A three-helix minibinder on the chemotaxis protein CheW

The starting design is a 66-residue minibinder that lays two of its three helices against the purine-binding chemotaxis protein CheW from Thalassobaculum. All structures here are predicted, and every verdict on binding is computed from them, not measured.

Target sequence: MNALTPQASDTGNAMTLADVVQFVTVKVGKQSFGIPVLDVEDIIGPQPVTRVPLSLPVIRGSLNLRGRIVTAVDLRTRLSMPKSESDHHMNVVVEYKGDLYSLVVDEVGDVLNIHDASIDPHPATMSAKLREVSNGIHKLDGELLVLLDVSEILTF

Starting design: SEEERIEFIIRFAVIYNRIIKRLRVRGESEEEYREFLRRIERYREEAGNDPELYIRLMEEYLEELQ

This is the structural model for those sequences.
Amino acid sequence: MNALTPQASDTGNAMTLADVVQFVTVKVGKQSFGIPVLDVEDIIGPQPVTRVPLSLPVIRGSLNLRGRIVTAVDLRTRLSMPKSESDHHMNVVVEYKGDLYSLVVDEVGDVLNIHDASIDPHPATMSAKLREVSNGIHKLDGELLVLLDVSEILTF
Amino acid sequence: SEEERIEFIIRFAVIYNRIIKRLRVRGESEEEYREFLRRIERYREEAGNDPELYIRLMEEYLEELQ
């Protein structure tokens, strides 16, 4: 039954390697997050940001990336976290509905390969704010990695 | 291509993280961290649309640190 022996019956190793969900990890405050690599257009260092008058508080402003306008989103404000006293940050650029956004984070970390089966549901103790922007969590060495949903982050 | 973009994102995150870890092991100051950020920007400008050159510049910086 060749047509019905789908490519999904290829070896589990091949599907695991080709189909693993890859996340770039980031830190915002004390919380670690995963951003799906497929959603990431670029990762860049700090950029001059032009303030947008009358924008929502979560909007840091806009920046120019190779001639394109990128809207900078302050994740600390989006998640109701305290402001950082440090000006250290990185920009994780994502595309959403045809526009570019920068998710402003404190640090970029490792890339992890996470199988769908190892994505856990939200714990009962997780805040509503984090639950709102997440598809689940992944347990990592005594902490929880909150797996971000870019569309939910950018719906404010 | 999408595959090339994804490969670059992964390679960049890996090398970025290795540099950060090396700076922390060295006990580097805020000034050295800011120098790293200035280098990222300078390497990006130098590389232009050449992601392989960008990664190579980052790898060379990592070697300078050890």
């Amino acid at each position: 039954m060749n047509a019905l022996t789908p490519q999904a019956s290829d070896t589990g190793n091949a599907m695991t390697l080709a189909d693993v969900v890859q996340f770039v990890t980031v830190k915002v405050g004390k919380q670690s997050f995963g951003i799906p690599v497929l959603d990431v257009e670029d990762i860049i260092g700090p950029q001059p940001v032009t303030r947008v008058p009358l924008s929502l508080p979560v909007i840091r402003g806009s920046l120019n990336l190779r001639g394109r306008i990128v809207t900078a989103v302050d994740l600390r404000t989006r998640l109701s976290m305290p402001k950082s006293e440090s000006d250290h940050h990185m920009n994780v650029v994502v595309e959403y509905k045809g526009d570019l956004y920068s998710l402003v984070v404190d640090e970029v970390g490792d890339v992890l390969n996470i199988h769908d089966a190892s994505i856990d549901p939200h714990p009962a103790t997780m805040s509503a704010k984090l639950r709102e922007v997440s598809n689940g969590i992944h347990k990592l060495d005594g902490e929880l990695l909150v797996l971000l949903d870019v569309s939910e982050i950018l719906t404010f | 291509s999408e595959e090339e973009r994804i490969e670059f994102i992964i390679r960049f995150a890996v090398i970025y993280n290795r540099i950060i870890k090396r700076l922390r092991v060295r006990g580097e100051s805020e000034e050295e961290y800011r120098e790293f950020l200035r280098r990222i920007e300078r390497y990006r400008e130098e590389a232009g649309n050449d992601p392989e050159l960008y990664i190579r510049l980052m790898e060379e910086y990592l070697e300078e640190l050890q």

Along the binder's first helix, Ile6, Ile9, Ile10, Phe12 and Tyr16 cover a largely hydrophobic stretch of the target that includes Val37, Leu38, Val40, Ile43, Met90, Val108 and Val111. The binder's Arg5, Lys21 and Arg24 pair with the target's Glu41, Asp110 and Glu107. From the second helix, Tyr33 and Leu37 rest on the target's loop residues His88 and Pro46, while Arg34 and Arg44 pair with its Asp87 and Asp42. Each mutant is built on the current lead, initially this design, and compared with it.

When F8M and E41D are applied together, binding is predicted to weaken. The binder's Phe8, in the first helix, only grazes the target's Asp42, and its Glu41, in the second, brushes Pro46 and Gln47. The mutant cannot be placed reliably on the target, so contacts offer no explanation, and the pair is dropped.

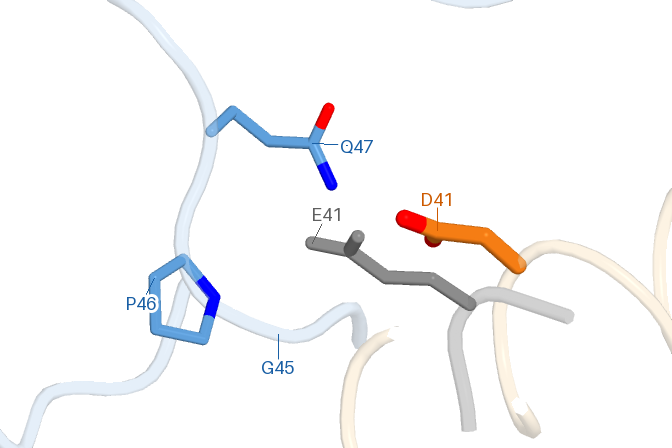
E41D near Gly45, Pro46 and Gln47, with the old side chain gray, the new one orange and target residues blue. Only one of the repeated predictions is pictured each time, with dashes for its possible hydrogen bonds; the discussion ignores those that don't recur across predictions.

The predicted effect of Y54R on affinity is highly beneficial. Tyr54, on the binder's third helix, has no lasting contact with the target, whereas arginine forms a salt bridge with the target's Asp42 and a hydrogen bond to the backbone of Ile43. The binder's Arg44 gives up Asp42 and lies against the target's Ile44, its Glu41 gains a backbone hydrogen bond to Gly45, and its Lys21 loses Asp110. A long cation that serves both a carboxylate and the neighbouring backbone seems well suited to this strand. The mutant becomes the current lead.

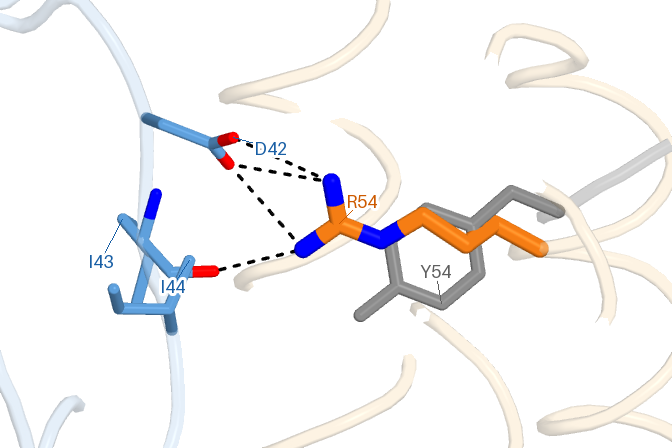
Y54R with the target's Asp42, Ile43 and Ile44.

With L37F, affinity will probably decrease. Leu37, in the binder's second helix, sits on the target's Pro46 and His88, and phenylalanine keeps these while also reaching Met90. The wider contact does not account for the loss, though a rigid ring may fit these loops less comfortably. Leucine stays.

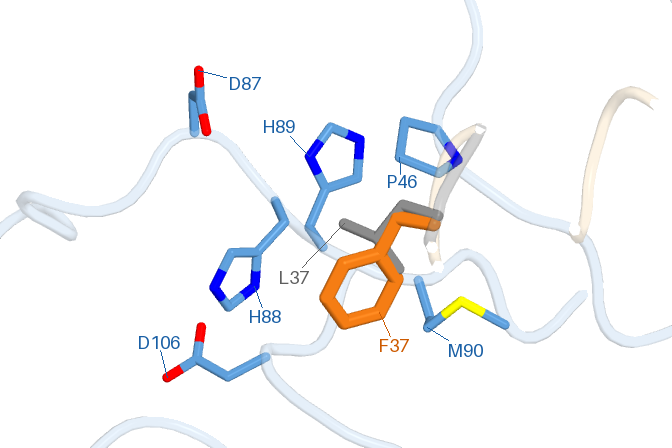
L37F among the target's Pro46, His88 and Met90.

When I6V and I20R are made in the first helix, binding should strengthen. Val6 covers the target's Val37 and Leu38 as isoleucine did, and Arg20 just reaches the acidic Glu107, where Ile20 had no stable partner. The binder's Glu2 meets Leu38 and its Arg5 bridges to the target's Glu41, while its own Glu41 leaves Gly45. The added positive charge may help, but the credit cannot be divided. Both mutations pass into the current lead.

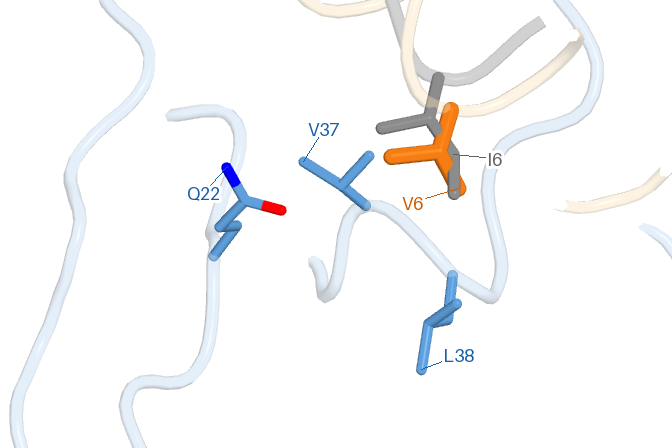
I6V beside the target's Gln22, Val37 and Leu38.

The expected effect of R54K is severely detrimental. Lysine retains the salt bridge to the target's Asp42 and the hydrogen bond to the Ile43 backbone, so the contacts alone do not explain it. Arginine's broad guanidinium group may hold both partners with better geometry than a single ammonium group can. Arg54 is kept.

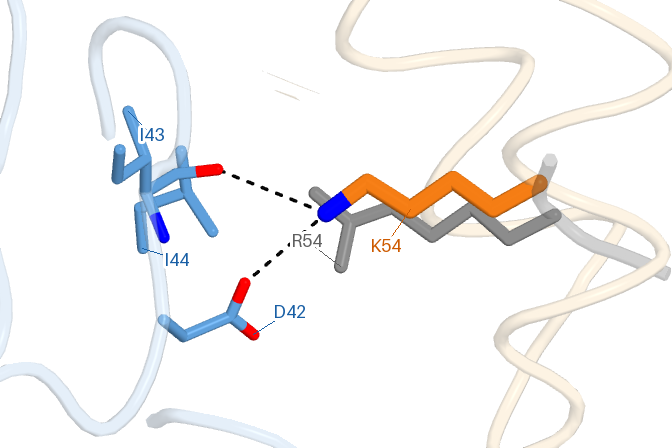
R54K with the target's Asp42, Ile43 and Ile44.

In the event of Y16W, affinity will probably fall steeply. The binder's Tyr16 lies against the target's Met90 and Val108 and hydrogen bonds to Glu107, but tryptophan retains only Met90. The larger ring apparently cannot match tyrosine's fit, and it has no hydroxyl to offer the carboxylate. The current lead stands.

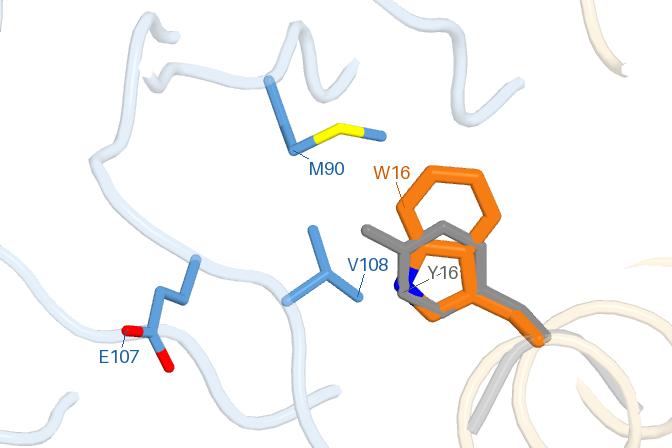
Y16W beside the target's Met90, Glu107 and Val108.

When I9V is introduced, the association should weaken. Ile9, in the binder's first helix, spans the target's Val37, Val40 and Asp42, while valine reaches only Val40. Removing one methylene group probably leaves this hydrophobic patch underfilled, and isoleucine is retained.

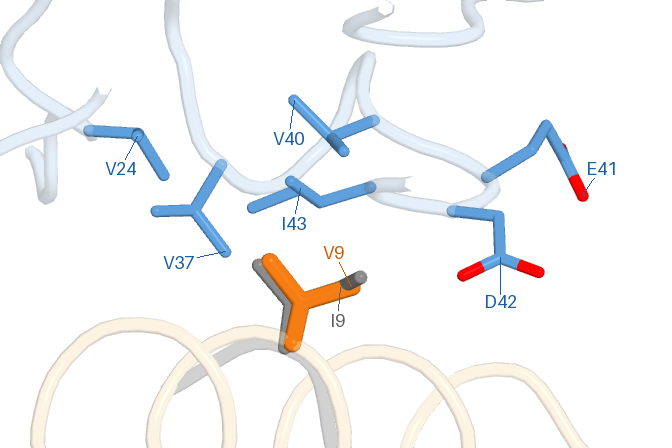
I9V among the target's Val37, Val40, Asp42 and Ile43.

The combined effect of I10L and R24F is predicted to be strongly detrimental. Leu10 sits more firmly than isoleucine on the target's Gln22, Val37 and Val111, and the binder's Glu30 settles against His88. Phe24, however, gives up arginine's salt bridge to the target's Glu107 and finds no replacement. That lost ion pair is a plausible cause, although the mutations are not tested apart. Neither is kept.

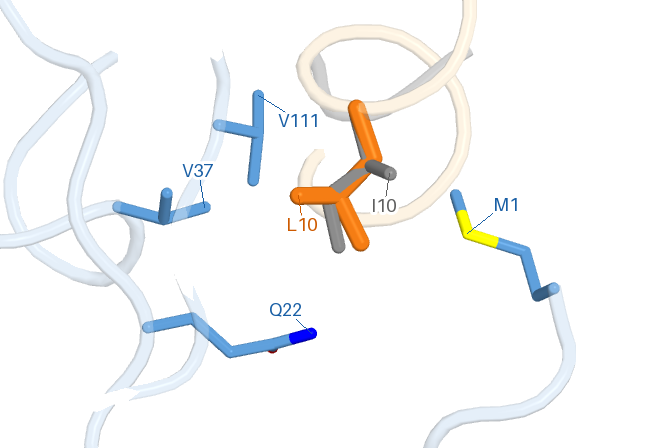
I10L near the target's Gln22, Val37 and Val111.

With Y16F, affinity is likely to decrease. Like tryptophan, phenylalanine keeps the target's Met90 but loses Val108 and the hydrogen bond to Glu107. New contacts from the binder's Asn17, Arg34 and Glu41 do not compensate. Since only the hydroxyl is removed, that group probably helps seat the ring, and Tyr16 remains.

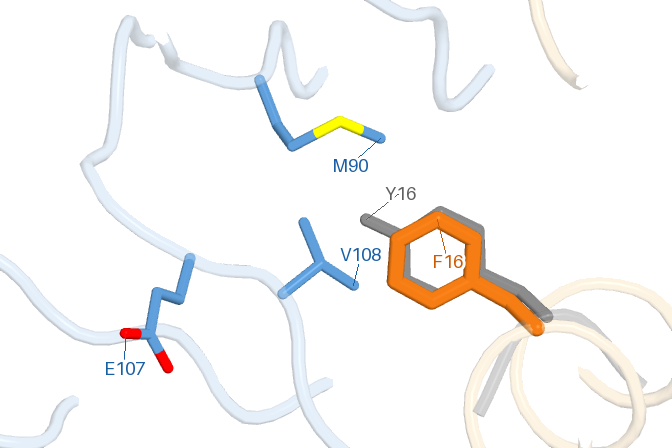
Y16F beside the target's Met90, Glu107 and Val108.

When V6I and E41D are combined, binding should weaken sharply. Ile6 touches the target's Val37 and Leu38 just as valine does, and the binder's Asp41 preserves glutamate's hydrogen bond to Gln47. These contacts leave the result unexplained. Both mutants carrying E41D fare worse, which casts suspicion on the shorter acid without isolating it. The pair is discarded.

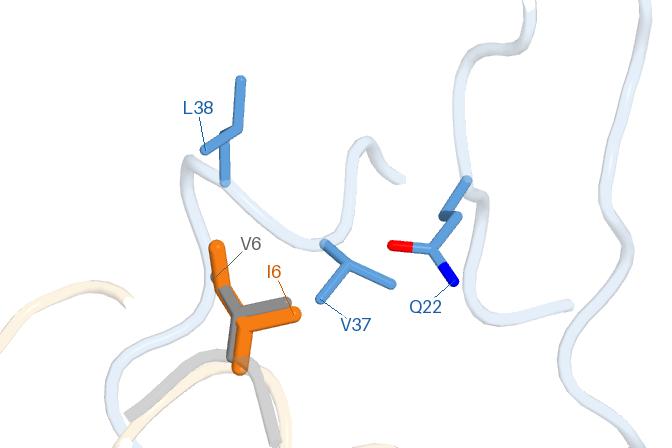
V6I next to the target's Gln22, Val37 and Leu38.

For F12Y with R54G, the computed effect on affinity is very detrimental. In the current lead, Phe12 rests on the target's Ile43 while Arg54 engages Asp42 and the Ile43 backbone. The mutant has no dependable binding orientation. Glycine removes the arginine side chain and may destabilize the third helix, though tyrosine's hydroxyl near a hydrophobic residue could also contribute. Neither is adopted.

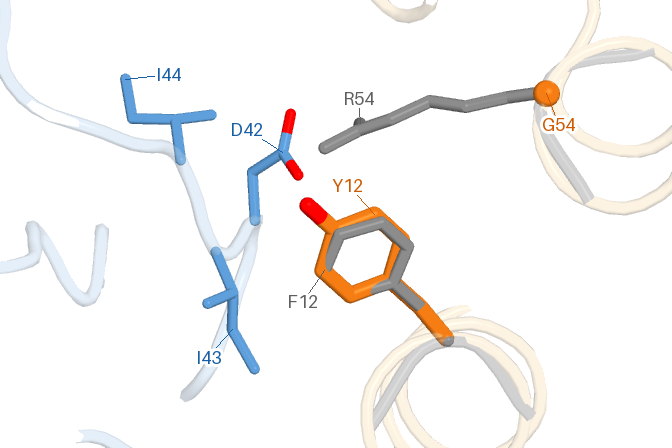
F12Y and R54G, laid onto the earlier design's pose, with the target's Asp42, Ile43 and Ile44.

In the event of R20V and I40L, affinity will probably drop steeply. Val20 loses arginine's light contact with the target's Glu107, while Leu40, in the second helix, meets Met90 more fully than isoleucine does. The binder's Phe12 and Leu37 gain contact with Met90 and His88, but its Arg5 loses the salt bridge to the target's Glu41. Weaker charge pairing may outweigh the added packing, though neither mutation can be singled out. The current lead is unchanged.

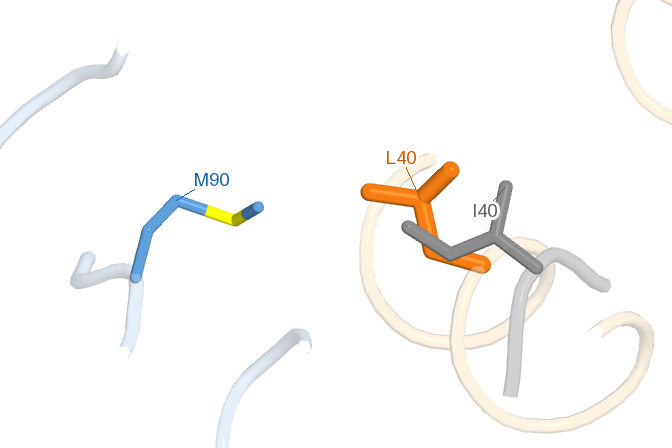
I40L beside the target's Met90.

When Y33I is applied, binding is expected to strengthen. Both side chains, in the binder's second helix, lie against the target's His88. Elsewhere the binder's Phe12 gains Met90, Leu37 gains His88 and Glu41 recovers its hydrogen bond to the Gly45 backbone, although Arg5 loses its salt bridge. A smaller aliphatic residue may let the helix settle closer to these loops. This mutant becomes the current lead.

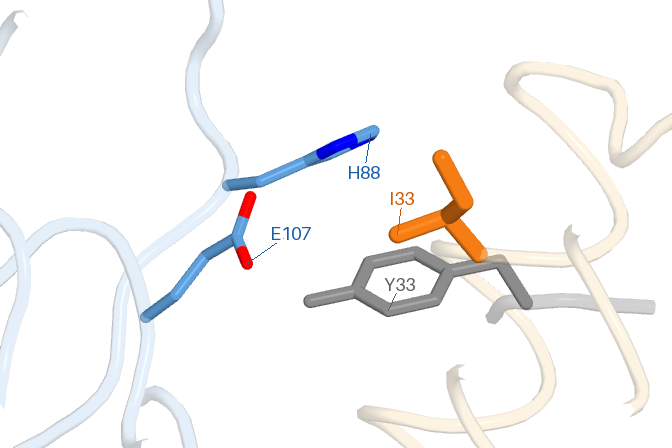
Y33I with the target's His88 and Glu107.

The predicted effect of F8K together with I10W is heavily detrimental. In the current lead, Phe8 skims the target's Asp42 and Ile10 rests on Val111, but the mutant yields no trustworthy arrangement of the complex. Tryptophan may be too bulky here, or the binder may need Phe8, whose earlier replacement also accompanied an uncertain placement. Both mutations are set aside.

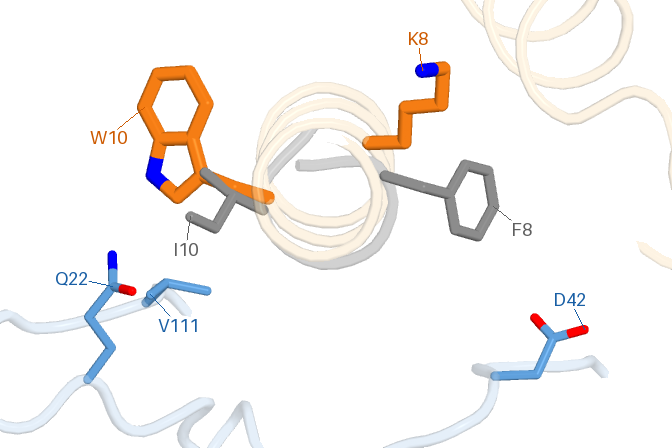
I10W and F8K, laid onto the earlier design's pose, with the target's Gln22, Asp42 and Val111.

With A13L and L37F, affinity will probably stay about the same. Ala13, in the first helix, scarcely reaches the target, whereas leucine meets its Val24, Ile43, Val108 and Asp110. Phe37 again adds Met90. The binder's Asn17 gains a hydrogen bond to Asp110, and its Arg54 is no longer close to the like-charged Arg66. Against this, its Phe12 leaves Met90 and its Arg20 loses a salt bridge it now makes with Glu107. The changes appear to cancel, and the current lead stands.

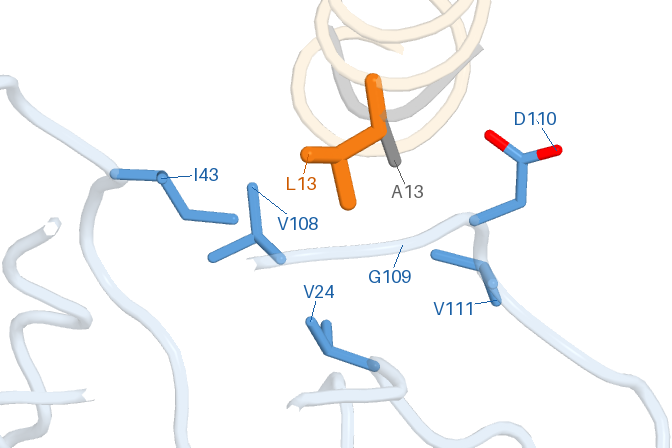
A13L among the target's Val24, Ile43, Val108 and Asp110.

When A13L is applied alone, binding should persist essentially unchanged. Leucine reaches the target's Val24, Ile43 and Val108, and the binder's Asn17 again bonds to Asp110, while Phe12 and Arg20 suffer the same losses. There seems to be room for a larger residue, but only at its neighbours' expense. Alanine stays.

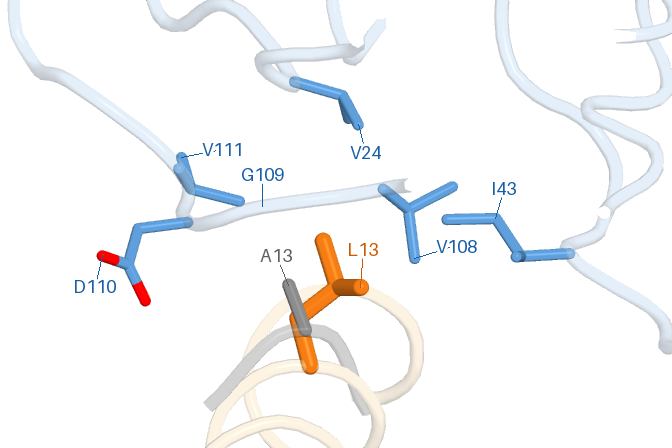
A13L with the target's Val24, Ile43 and Val108.

For L37F with I40V, the expected effect is detrimental. Phe37 once more extends to the target's Met90, but Val40 only brushes Gly45 and Met90, where isoleucine sits firmly on the methionine. The binder's Arg54 is again clear of the target's Arg66, to no net benefit. L37F alone was unfavorable earlier, so the shorter valine need not be responsible. Neither is carried forward.

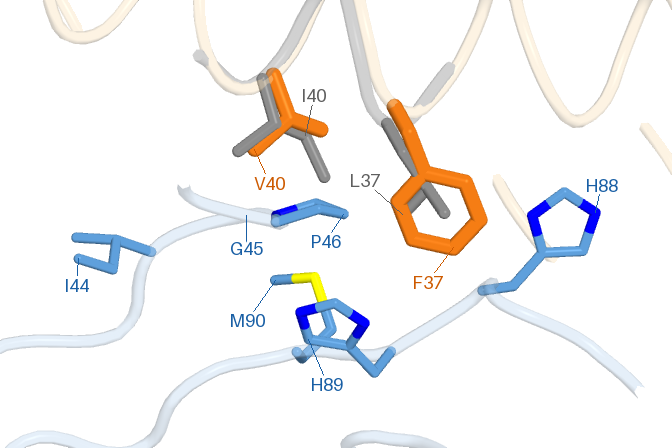
L37F and I40V near the target's Gly45, Pro46, His88 and Met90.

In the event of I33L, affinity will probably stay put. Leucine lies on the target's His88 as isoleucine does, suggesting that a medium aliphatic side chain suffices whatever its branching. The current lead keeps Ile33.

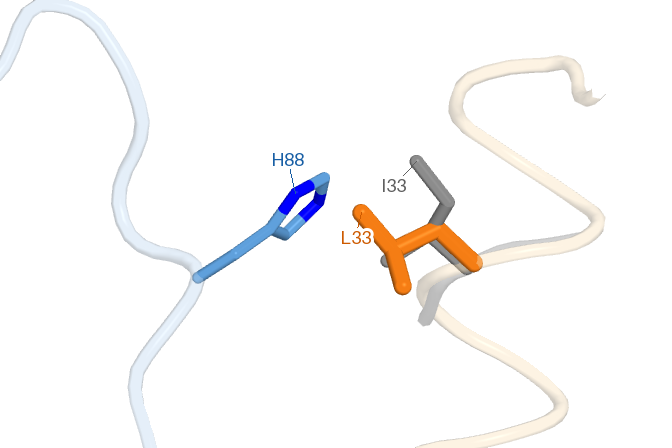
I33L beside the target's His88.

When I15V and K21E are made in the first helix, binding should weaken. Neither position holds a lasting contact with the target before or after, so any explanation is indirect. Valine may loosen the binder's fold, or glutamate may be repelled at a distance by the acidic target surface. The mutant is not retained.

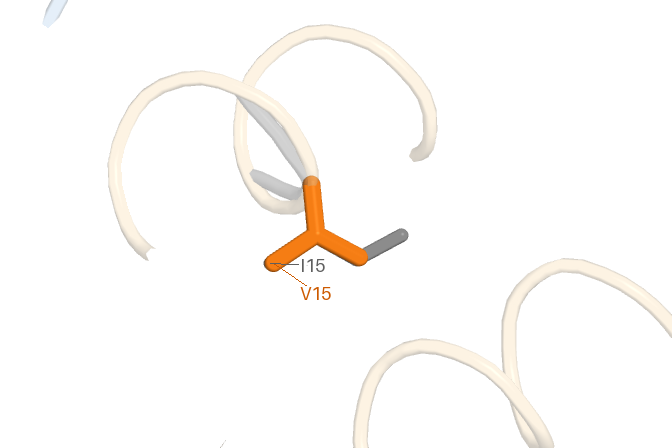
I15V, with no target residue close enough to be drawn.

The best design overall carries I6V, I20R, Y33I and Y54R. Its interface is modelled with confidence, and it is predicted to bind far better than the start.

Final design: SEEERVEFIIRFAVIYNRIRKRLRVRGESEEEIREFLRRIERYREEAGNDPELRIRLMEEYLEELQ

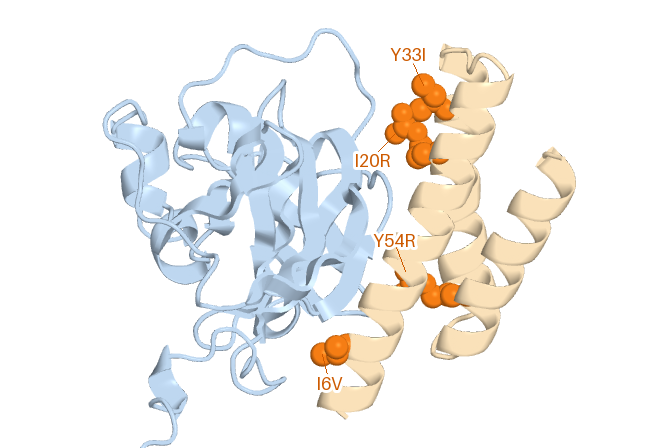
The whole final complex, with the target pale blue, the binder pale orange and side chains that differ from the start as orange spheres.

On this target, the predictions favor a closely fitted hydrophobic center bordered by arginines. The binder's Arg54, engaging the target's Asp42 and Ile43 backbone, brings the clearest gain, and lysine is no substitute. Its Arg20 and Arg24 face Glu107, and its Arg34 pairs with Asp87. In the center, the predictions favor isoleucine at binder position 9, over the target's Val37 and Val40, and tyrosine at 16, over Met90 and Val108, with Val6, Ile10 and Phe12 completing that face. Against the target's loops, they favor isoleucine or leucine at 33 and leucine at 37, alongside the binder's Ile40 and Glu41.

The changes to avoid are shortening Ile9 and replacing Tyr16 or Arg54, even with close relatives. Removing positive charge from the first helix and shortening the binder's Glu41 also look risky, though the evidence comes only from paired mutations. Extra bulk at binder positions 13 and 37 touches more of the target without improving predicted affinity.